# Nanobody design against ribosomal protein eS24

The target is small ribosomal subunit protein eS24 from Sulfolobaceae.

Target sequence: MESQAKVKISDKAEGIIERDMQNSVIGRREISLKVYHMGSGTPSRKDIIKAIIQALGSQENLVVVRKISTSYGAGISNVKLHIYKSREILEKVEPKYLLDRDAGTKQKKGGSKGGQGAKG

Starting nanobody, numbered sequentially along its chain: QLQLVESGGGLVQPGGSLRLSCEASGFTSRPRNRYWYRQAPGKQRELVAFIFSNGLTGYADSVKGRFTISRDNAKNTVYLQMNSLRPEDTAIYYCVTEYERDGDWDDYWGKGTPVTVSS

Predicted structure:
């Protein structure tokens, strides 16, 4: 039986935490979030990070949004994110490409809209 | 088509050794973050070892000094050398590879290879 917690993303979007796992080997918390945003577009990475920080008490520089996948036509987005114990750990774990994207993302209010992902 | 194929599992006595292999196909050839997880019956999956794209490795405390993760980039294969095996190492072992698509990062999981350590 998994525990589910609600997270307000914005006035028009609500998230449900579907998975919340502590990865002690790496030093990160791994979260799967389902966001309902009927009548509005896919939430930005910045809005998601802000909401998660407010709900769970972390810091912006410790959160990496891995994936935003929006259900076709449904106004539902699936989000995977990691919350690291420290910035030092984050920088050792995440590929340089993601660190470069995050620097640009924080300057320009997030990256591209979530794409269709291939899942195994 | 993305595929991860684990091999090398089986039955072994306590104190014995096994070498797990995980060959990836359909992924681009660049180095990736790769992982070994395990799941014992009735328990949650746990990370056993990682090897990052930059070559850094790490291990769960329960396996440090006994298990070694390595990879061969030319074969797109990651290995887990498991020495001094104990009954508590009994689990299905899963190979996991991170991959990037359209700016997002996801995990691809193998089907798993069972390991039984029994006296």
């Amino acid at each position: 039986m998994e525990s589910q917690a609600k997270v307000k993303i914005s006035d028009k979007a609500e998230g449900i935490i579907e998975r919340d796992m502590q990865n002690s080997v790496i030093g990160r918390r791994e979260i799967s979030l389902k966001v309902y945003h009927m009548g509005s577009g896919t939430p930005s990475r910045k809005d998601i990070i802000k909401a998660i920080i407010q709900a769970l008490g972390s810091q912006e520089n410790l959160v990496v949004v891995r994936k935003i996948s929006t259900s076709y036509g449904a106004g539902i987005s699936n989000v995977k994110l990691h919350i690291y114990k420290s910035r030092e750990i984050l920088e050792k774990v995440e590929p340089k490409y993601l660190l470069d994207r995050d620097a640009g993302t924080k300057q320009k209010k997030g990256g591209s809209k979530g794409g269709q992902g291939a899942k195994g | 088509q993305l595929q991860l194929v684990e091999s090398g599992g089986g039955l072994v006595q306590p104190g014995g050794s096994l070498r797990l292999s995980c060959e990836a196909s359909g992924f681009t050839s660049r180095p990736r973050n790769r992982y070994w997880y395990r799941q014992a019956p009735g328990k949650q999956r746990e990370l056993v070892a990682f090897i990052f794209s930059n070559g850094l490795t790490g291990y769960a405390d329960s396996v440090k000094g006994r298990f070694t993760i390595s990879r061969d980039n030319a074969k797109n294969t990651v290995y887990l050398q498991m020495n001094s095996l104990r009954p508590e190492d009994t689990a299905i072992y899963y190979c996991v590879t991170e991959y990037e698509r359209d700016g997002d990062w996801d995990d691809y999981w193998g089907k798993g290879t069972p390991v039984t350590v029994s006296s």

All structures and binding effects described here are computed predictions, not laboratory measurements.

1. W105E replaces a CDR3 tryptophan that lies against target R66, P95, Y97 and L98 and shares a backbone hydrogen bond with R66. The mutation is predicted to be helpful, and this variant becomes the working design. Glutamate keeps those contacts and adds hydrogen bonds to target Y97 through both backbone and side chain, while binder D104 gains bonds to target I68, Y97 and R101. A flexible, acidic hydrogen bond acceptor probably suits this basic neighborhood better than a bulky ring.

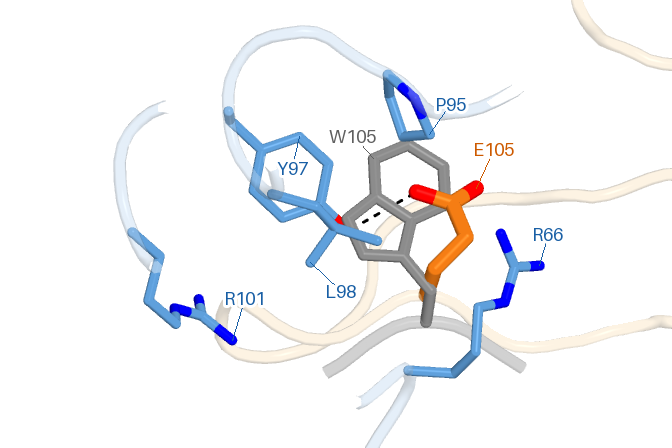
W105E with target R66, P95, Y97, L98 and R101, showing the old side chain in gray, the new one in orange and target residues in blue. Here and below, any dashes link polar atoms that lie close in one sampled model; the text follows the consensus of the predictions, so the two can differ.

2. G58P puts proline in place of a CDR2 glycine that only grazes target V25. It is predicted to be harmful and is dropped. Proline reaches target V25 and I26, but the nanobody shifts, separating binder L47 from I26 and binder F50 from V25. The new hydrophobic contact seems to come at the expense of existing ones.

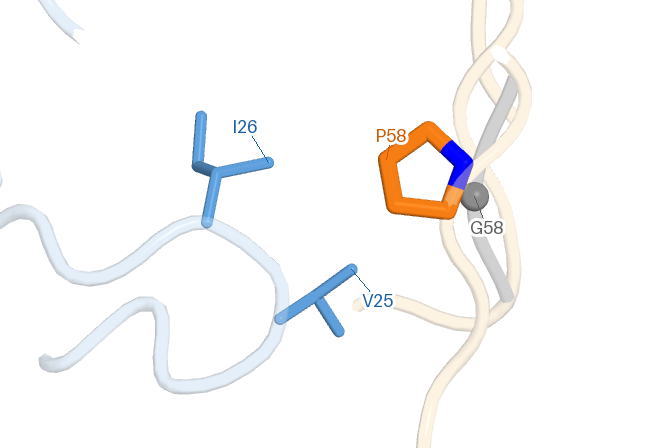
G58P beside target V25 and I26.

3. G103V changes a CDR3 glycine whose backbone hydrogen bonds to target R101. The predicted effect is very harmful, so glycine stays. The variant cannot be placed reliably on the target, leaving no contacts to interpret. One possibility is that valine, which branches next to the backbone, distorts the loop.

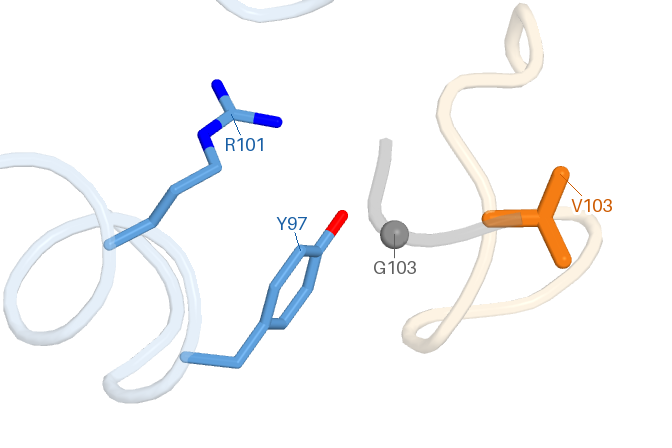
G103V with target Y97 and R101.

4. G58N, E98R and E105L are made together. Binder G58 brushes target V25, E98 in CDR3 forms a salt bridge with target R66, and E105 hydrogen bonds to target R66 and Y97. The set is predicted to be very harmful and is discarded. No dependable binding arrangement emerges. Removing two acids and adding a positive charge near target R66 is a plausible cause, though no single mutation can be blamed.

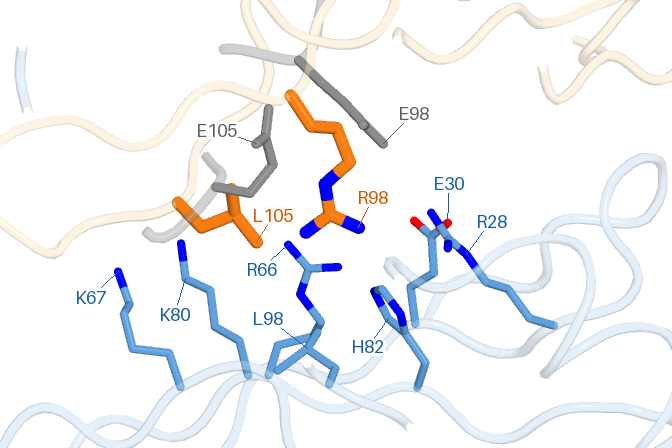
E105L and E98R among target residues including R28, R66, K67 and L98.

5. E105F exchanges the glutamate bonded to target R66 and Y97 for phenylalanine. This is predicted to be very harmful, and the working design keeps E105. The ring retains the packing and the backbone bond to R66, but the nanobody moves, and binder positions 104 and 105 both lose their hydrogen bonds to Y97. Nonpolar contact apparently cannot stand in for those bonds.

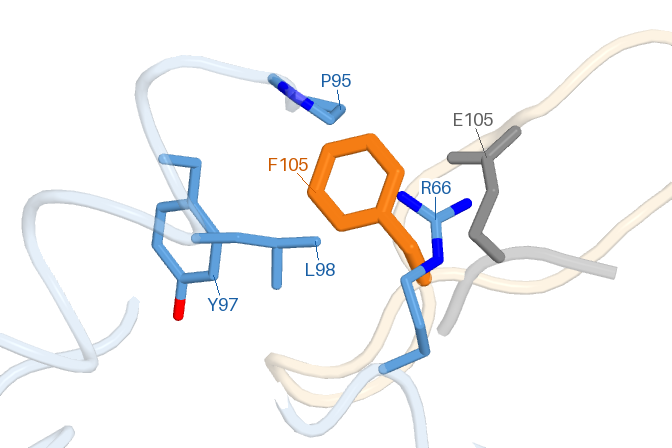
E105F against target R66, P95, Y97 and L98.

6. D104W replaces a CDR3 aspartate that forms salt bridges with target R45 and R101, touches K67, and hydrogen bonds to I68 and Y97. Predicted to be helpful, it joins the working design. Tryptophan spreads across target R45, V65, R66, K67 and I68 and keeps the backbone bond to Y97. Covering these hydrophobic residues and the aliphatic stems of the basic ones likely outweighs the lost salt bridges, including one between binder D107 and target R66.

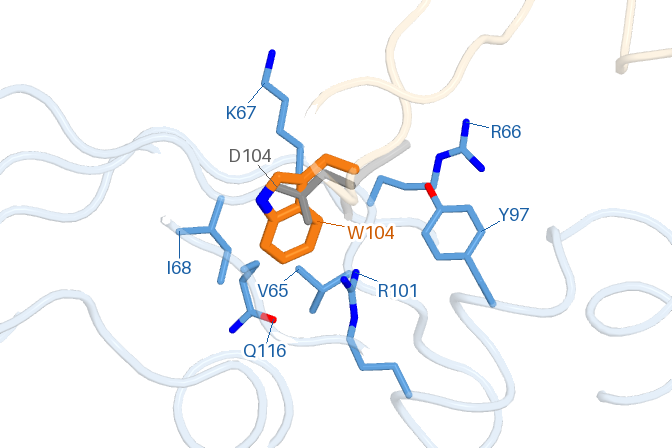
D104W with target residues including V65, R66, K67, I68 and Y97.

7. E100F alters a CDR3 glutamate that rests on target Y97. The variant is predicted to be very harmful and is set aside. Phenylalanine still touches Y97, but the nanobody repositions. Although binder L56 and D107 gain contacts, W104 loses its backbone bond to target Y97 and E105 loses a salt bridge with target R66. The damage probably comes from unsettling these loop neighbors.

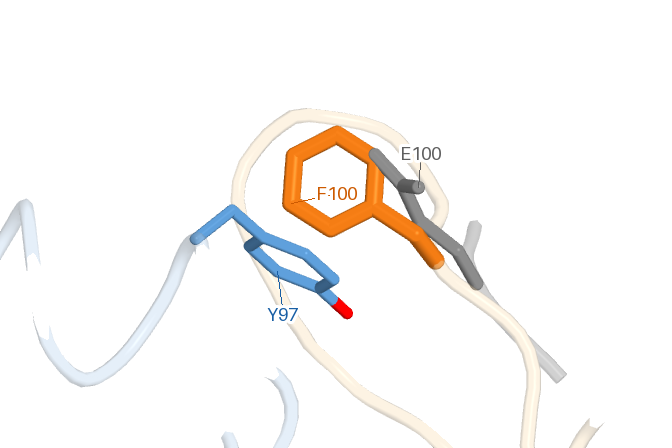
E100F next to target Y97.

8. E105V substitutes valine for the glutamate that pairs with target R66 and hydrogen bonds to Y97. The prediction is that this is harmful, so it is not adopted. Valine holds the backbone bond to target R66 and sits against R66, P95, Y97 and L98. Its side chain can form neither a salt bridge nor a hydrogen bond, which likely explains the cost.

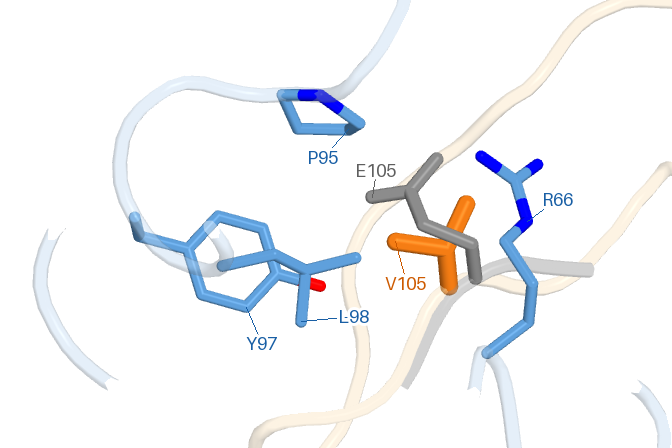
E105V with target R66, P95, Y97 and L98.

9. F52A, G103R and D106E span CDR2 and CDR3. Binder F52 lies on target I26 and V93, G103 bonds through its backbone to target R101, and D106 forms a salt bridge with target K67. Together the mutations are predicted to be helpful, and all three enter the working design. A52 only skims target K92, which binder L56 now contacts, and E106 preserves the salt bridge. R103 keeps the backbone bond, though it brings a like charge near target R101. These contacts do not clearly explain the gain, and no one mutation can take the credit.

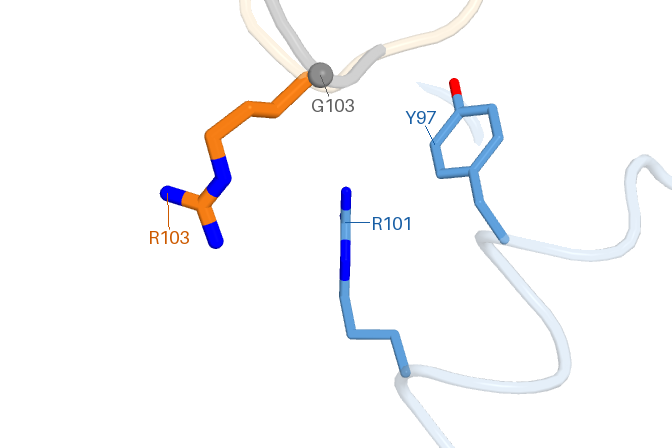
G103R near target Y97 and R101.

10. W104V shrinks the side chain that covers target R45 and V65 through I68. It is predicted to be very harmful, and tryptophan remains. Valine reaches only target K67, and binder E105 loses both its backbone bond and its salt bridge to target R66. The large ring appears both to bury surface and to help hold its neighbor in place.

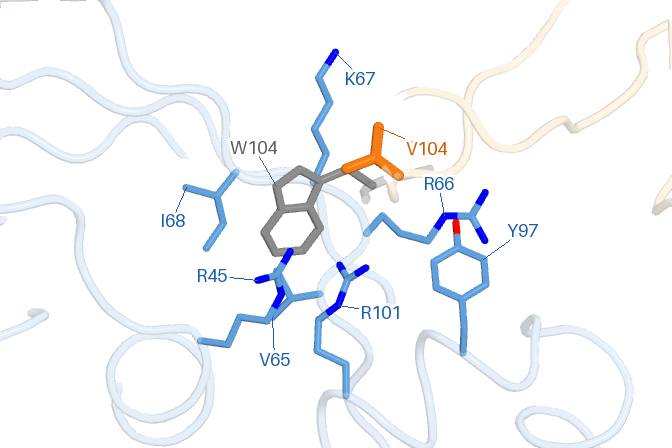
W104V with target residues including R45, V65, R66, K67 and I68.

11. Y35D replaces a CDR1 tyrosine in light contact with target I26 and R28. The change is predicted to be very harmful and is left out. Aspartate makes no lasting contact, and binder W104 gains contact with target R101 but loses its hydrogen bond to the backbone of target I68. The tyrosine may support the binding loops more than its sparse contacts suggest.

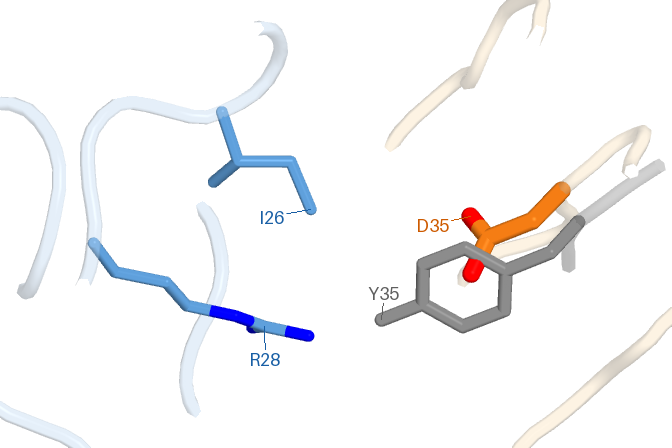
Y35D beside target I26 and R28.

12. E105Y puts tyrosine where glutamate engages target R66, P95 and Y97. With a very harmful predicted effect, it is not retained. The backbone bond to R66 survives, but the salt bridge and the bonds to Y97 disappear. Binder E100 also leaves Y97, and W104 loses its hydrogen bonds to target I68 and Y97. The ring's bulk probably disrupts the fit of the surrounding loop.

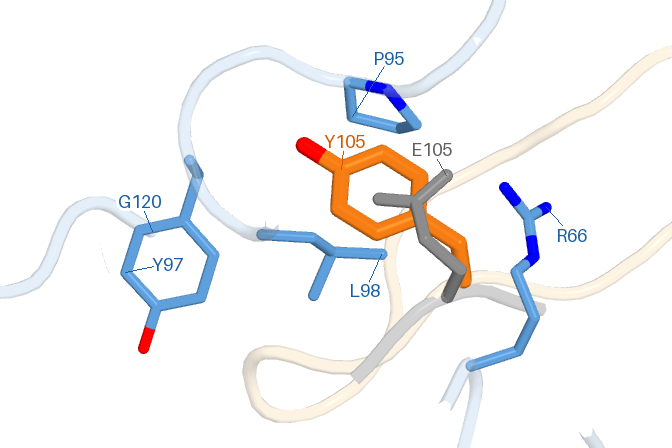
E105Y with nearby target R66, P95, Y97 and L98.

13. E100L swaps the glutamate lying against target Y97 for leucine. This is predicted to be very harmful, so E100 stays. Leucine keeps that contact, yet binder W104 loses its contact with target V65 and its bond to Y97, and E105 loses its backbone bond to target R66. Both hydrophobic replacements disturb the same neighbors, suggesting that E100 helps shape CDR3.

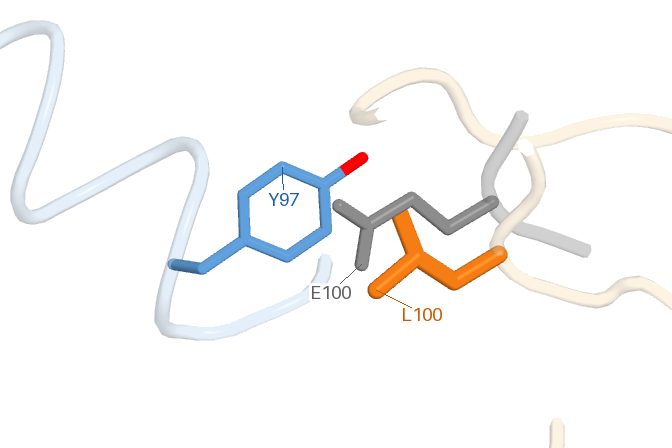
E100L next to target Y97.

14. N54L, G58P and Y59H all fall in CDR2, where N54 hydrogen bonds to the backbone of target K92, and G58 and Y59 lightly touch target V25. The combination is predicted to be harmless but no real improvement, leaving the working design unchanged. L54 leans on target K92, P58 meets target V25 and I26, and H59 stays marginal. Binder Y35 gains a hydrogen bond to target R28, F50 trades target V25 for V93, and L56 leaves K92. Gains and losses may simply cancel.

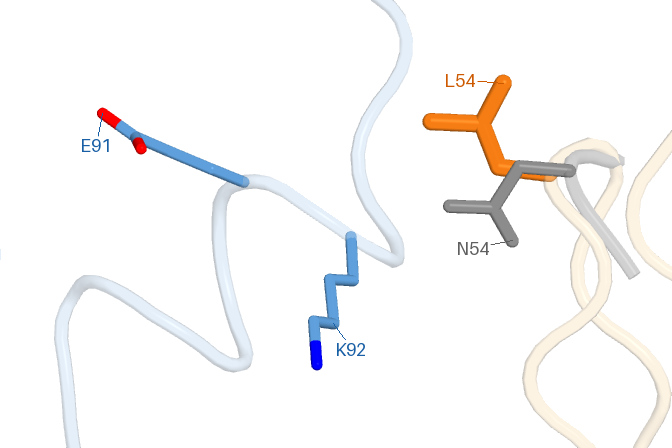
N54L near target E91 and K92, with the old binder overlaid on the new pose.

15. Y35R introduces arginine in place of the tyrosine that borders target I26 and R28. It is predicted to be harmful and is dropped. Arginine sits close to target R28, where repulsion is likely. Since aspartate is also unfavorable here, loss of the neutral aromatic ring probably matters too.

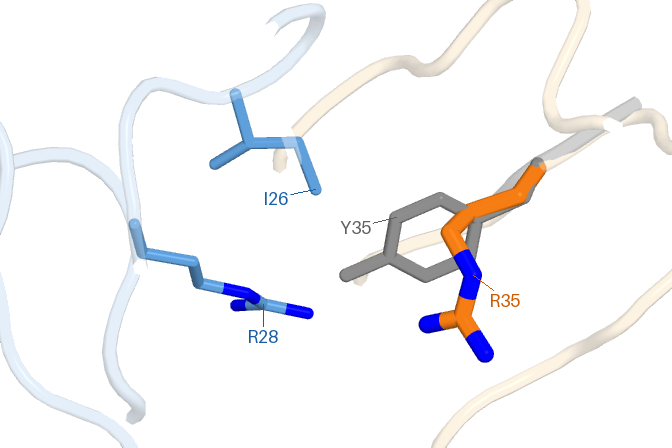
Y35R beside target I26 and R28.

16. E105D shortens by one carbon the acid that links target R66 and Y97. The predicted result is very harmful, and glutamate is kept. Aspartate maintains the salt bridge and the bonds to Y97 but loses the backbone bond to R66, while binder W104 loses its bond to target I68. The shorter side chain may pull the backbone out of position to reach its partners.

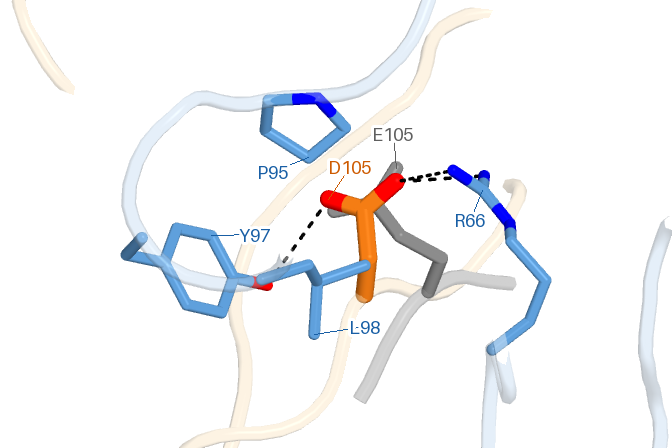
E105D with target R66, P95, Y97 and L98.

17. R103Y, E105Q and D107Q each remove a charge from CDR3. Binder R103 bonds through its backbone to target R101, E105 engages target R66 and Y97, and D107 just reaches R66. The trio is predicted to be harmful and is not carried forward. Y103 adds contact with target Y97, Q105 lacks the salt bridge and the backbone bond to Y97, and Q107 has no stable partner. Binder W104 also loses its bond to target I68. Lost charge pairing is a plausible cause, but the mutations are not tested separately.

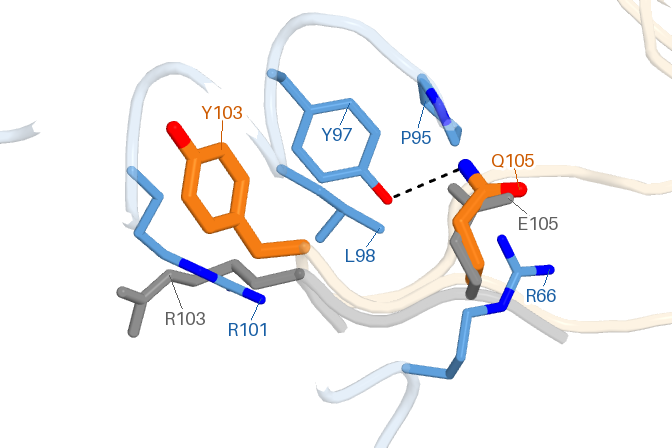
E105Q and R103Y with target R66, P95, Y97, L98 and R101.

The best design overall is variant 9, which carries F52A, G103R, D104W, W105E and D106E. It is predicted to bind far better than the starting nanobody, and its interface is modelled with confidence.

Final sequence: QLQLVESGGGLVQPGGSLRLSCEASGFTSRPRNRYWYRQAPGKQRELVAFIASNGLTGYADSVKGRFTISRDNAKNTVYLQMNSLRPEDTAIYYCVTEYERDRWEEDYWGKGTPVTVSS

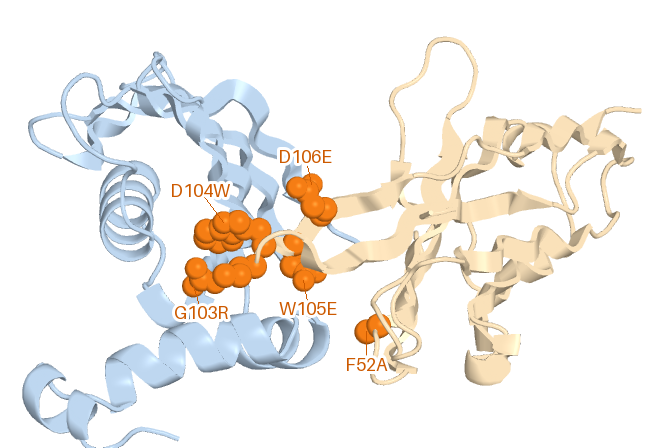
The final complex, with the target in pale blue, the binder in pale orange and side chains that differ from the start as orange spheres.

The predictions favor a binder whose CDR3 lies along the target strand from V65 to I68 and also reaches target Y97. Binder positions 104 and 105 carry this interface. Position 104 does best with a broad tryptophan ring covering the strand and target R45. Position 105 does best with glutamate, which appears to have the charge and length to engage target R66 and Y97 while preserving the backbone pairing. Acids at binder 98 and 106 complement target R66 and K67. Outside CDR3, hydrophobic binder L47 and F50 cover target V25 and I26, while binder N33 and N54 bond to the target backbone at V93 and K92.

The predictions also favor keeping binder Y35 and E100, despite their modest contacts. They argue against aromatic or shorter residues at 105, valine at 103 or 104, hydrophobic replacements at 100, either charge at 35, and proline alone at 58.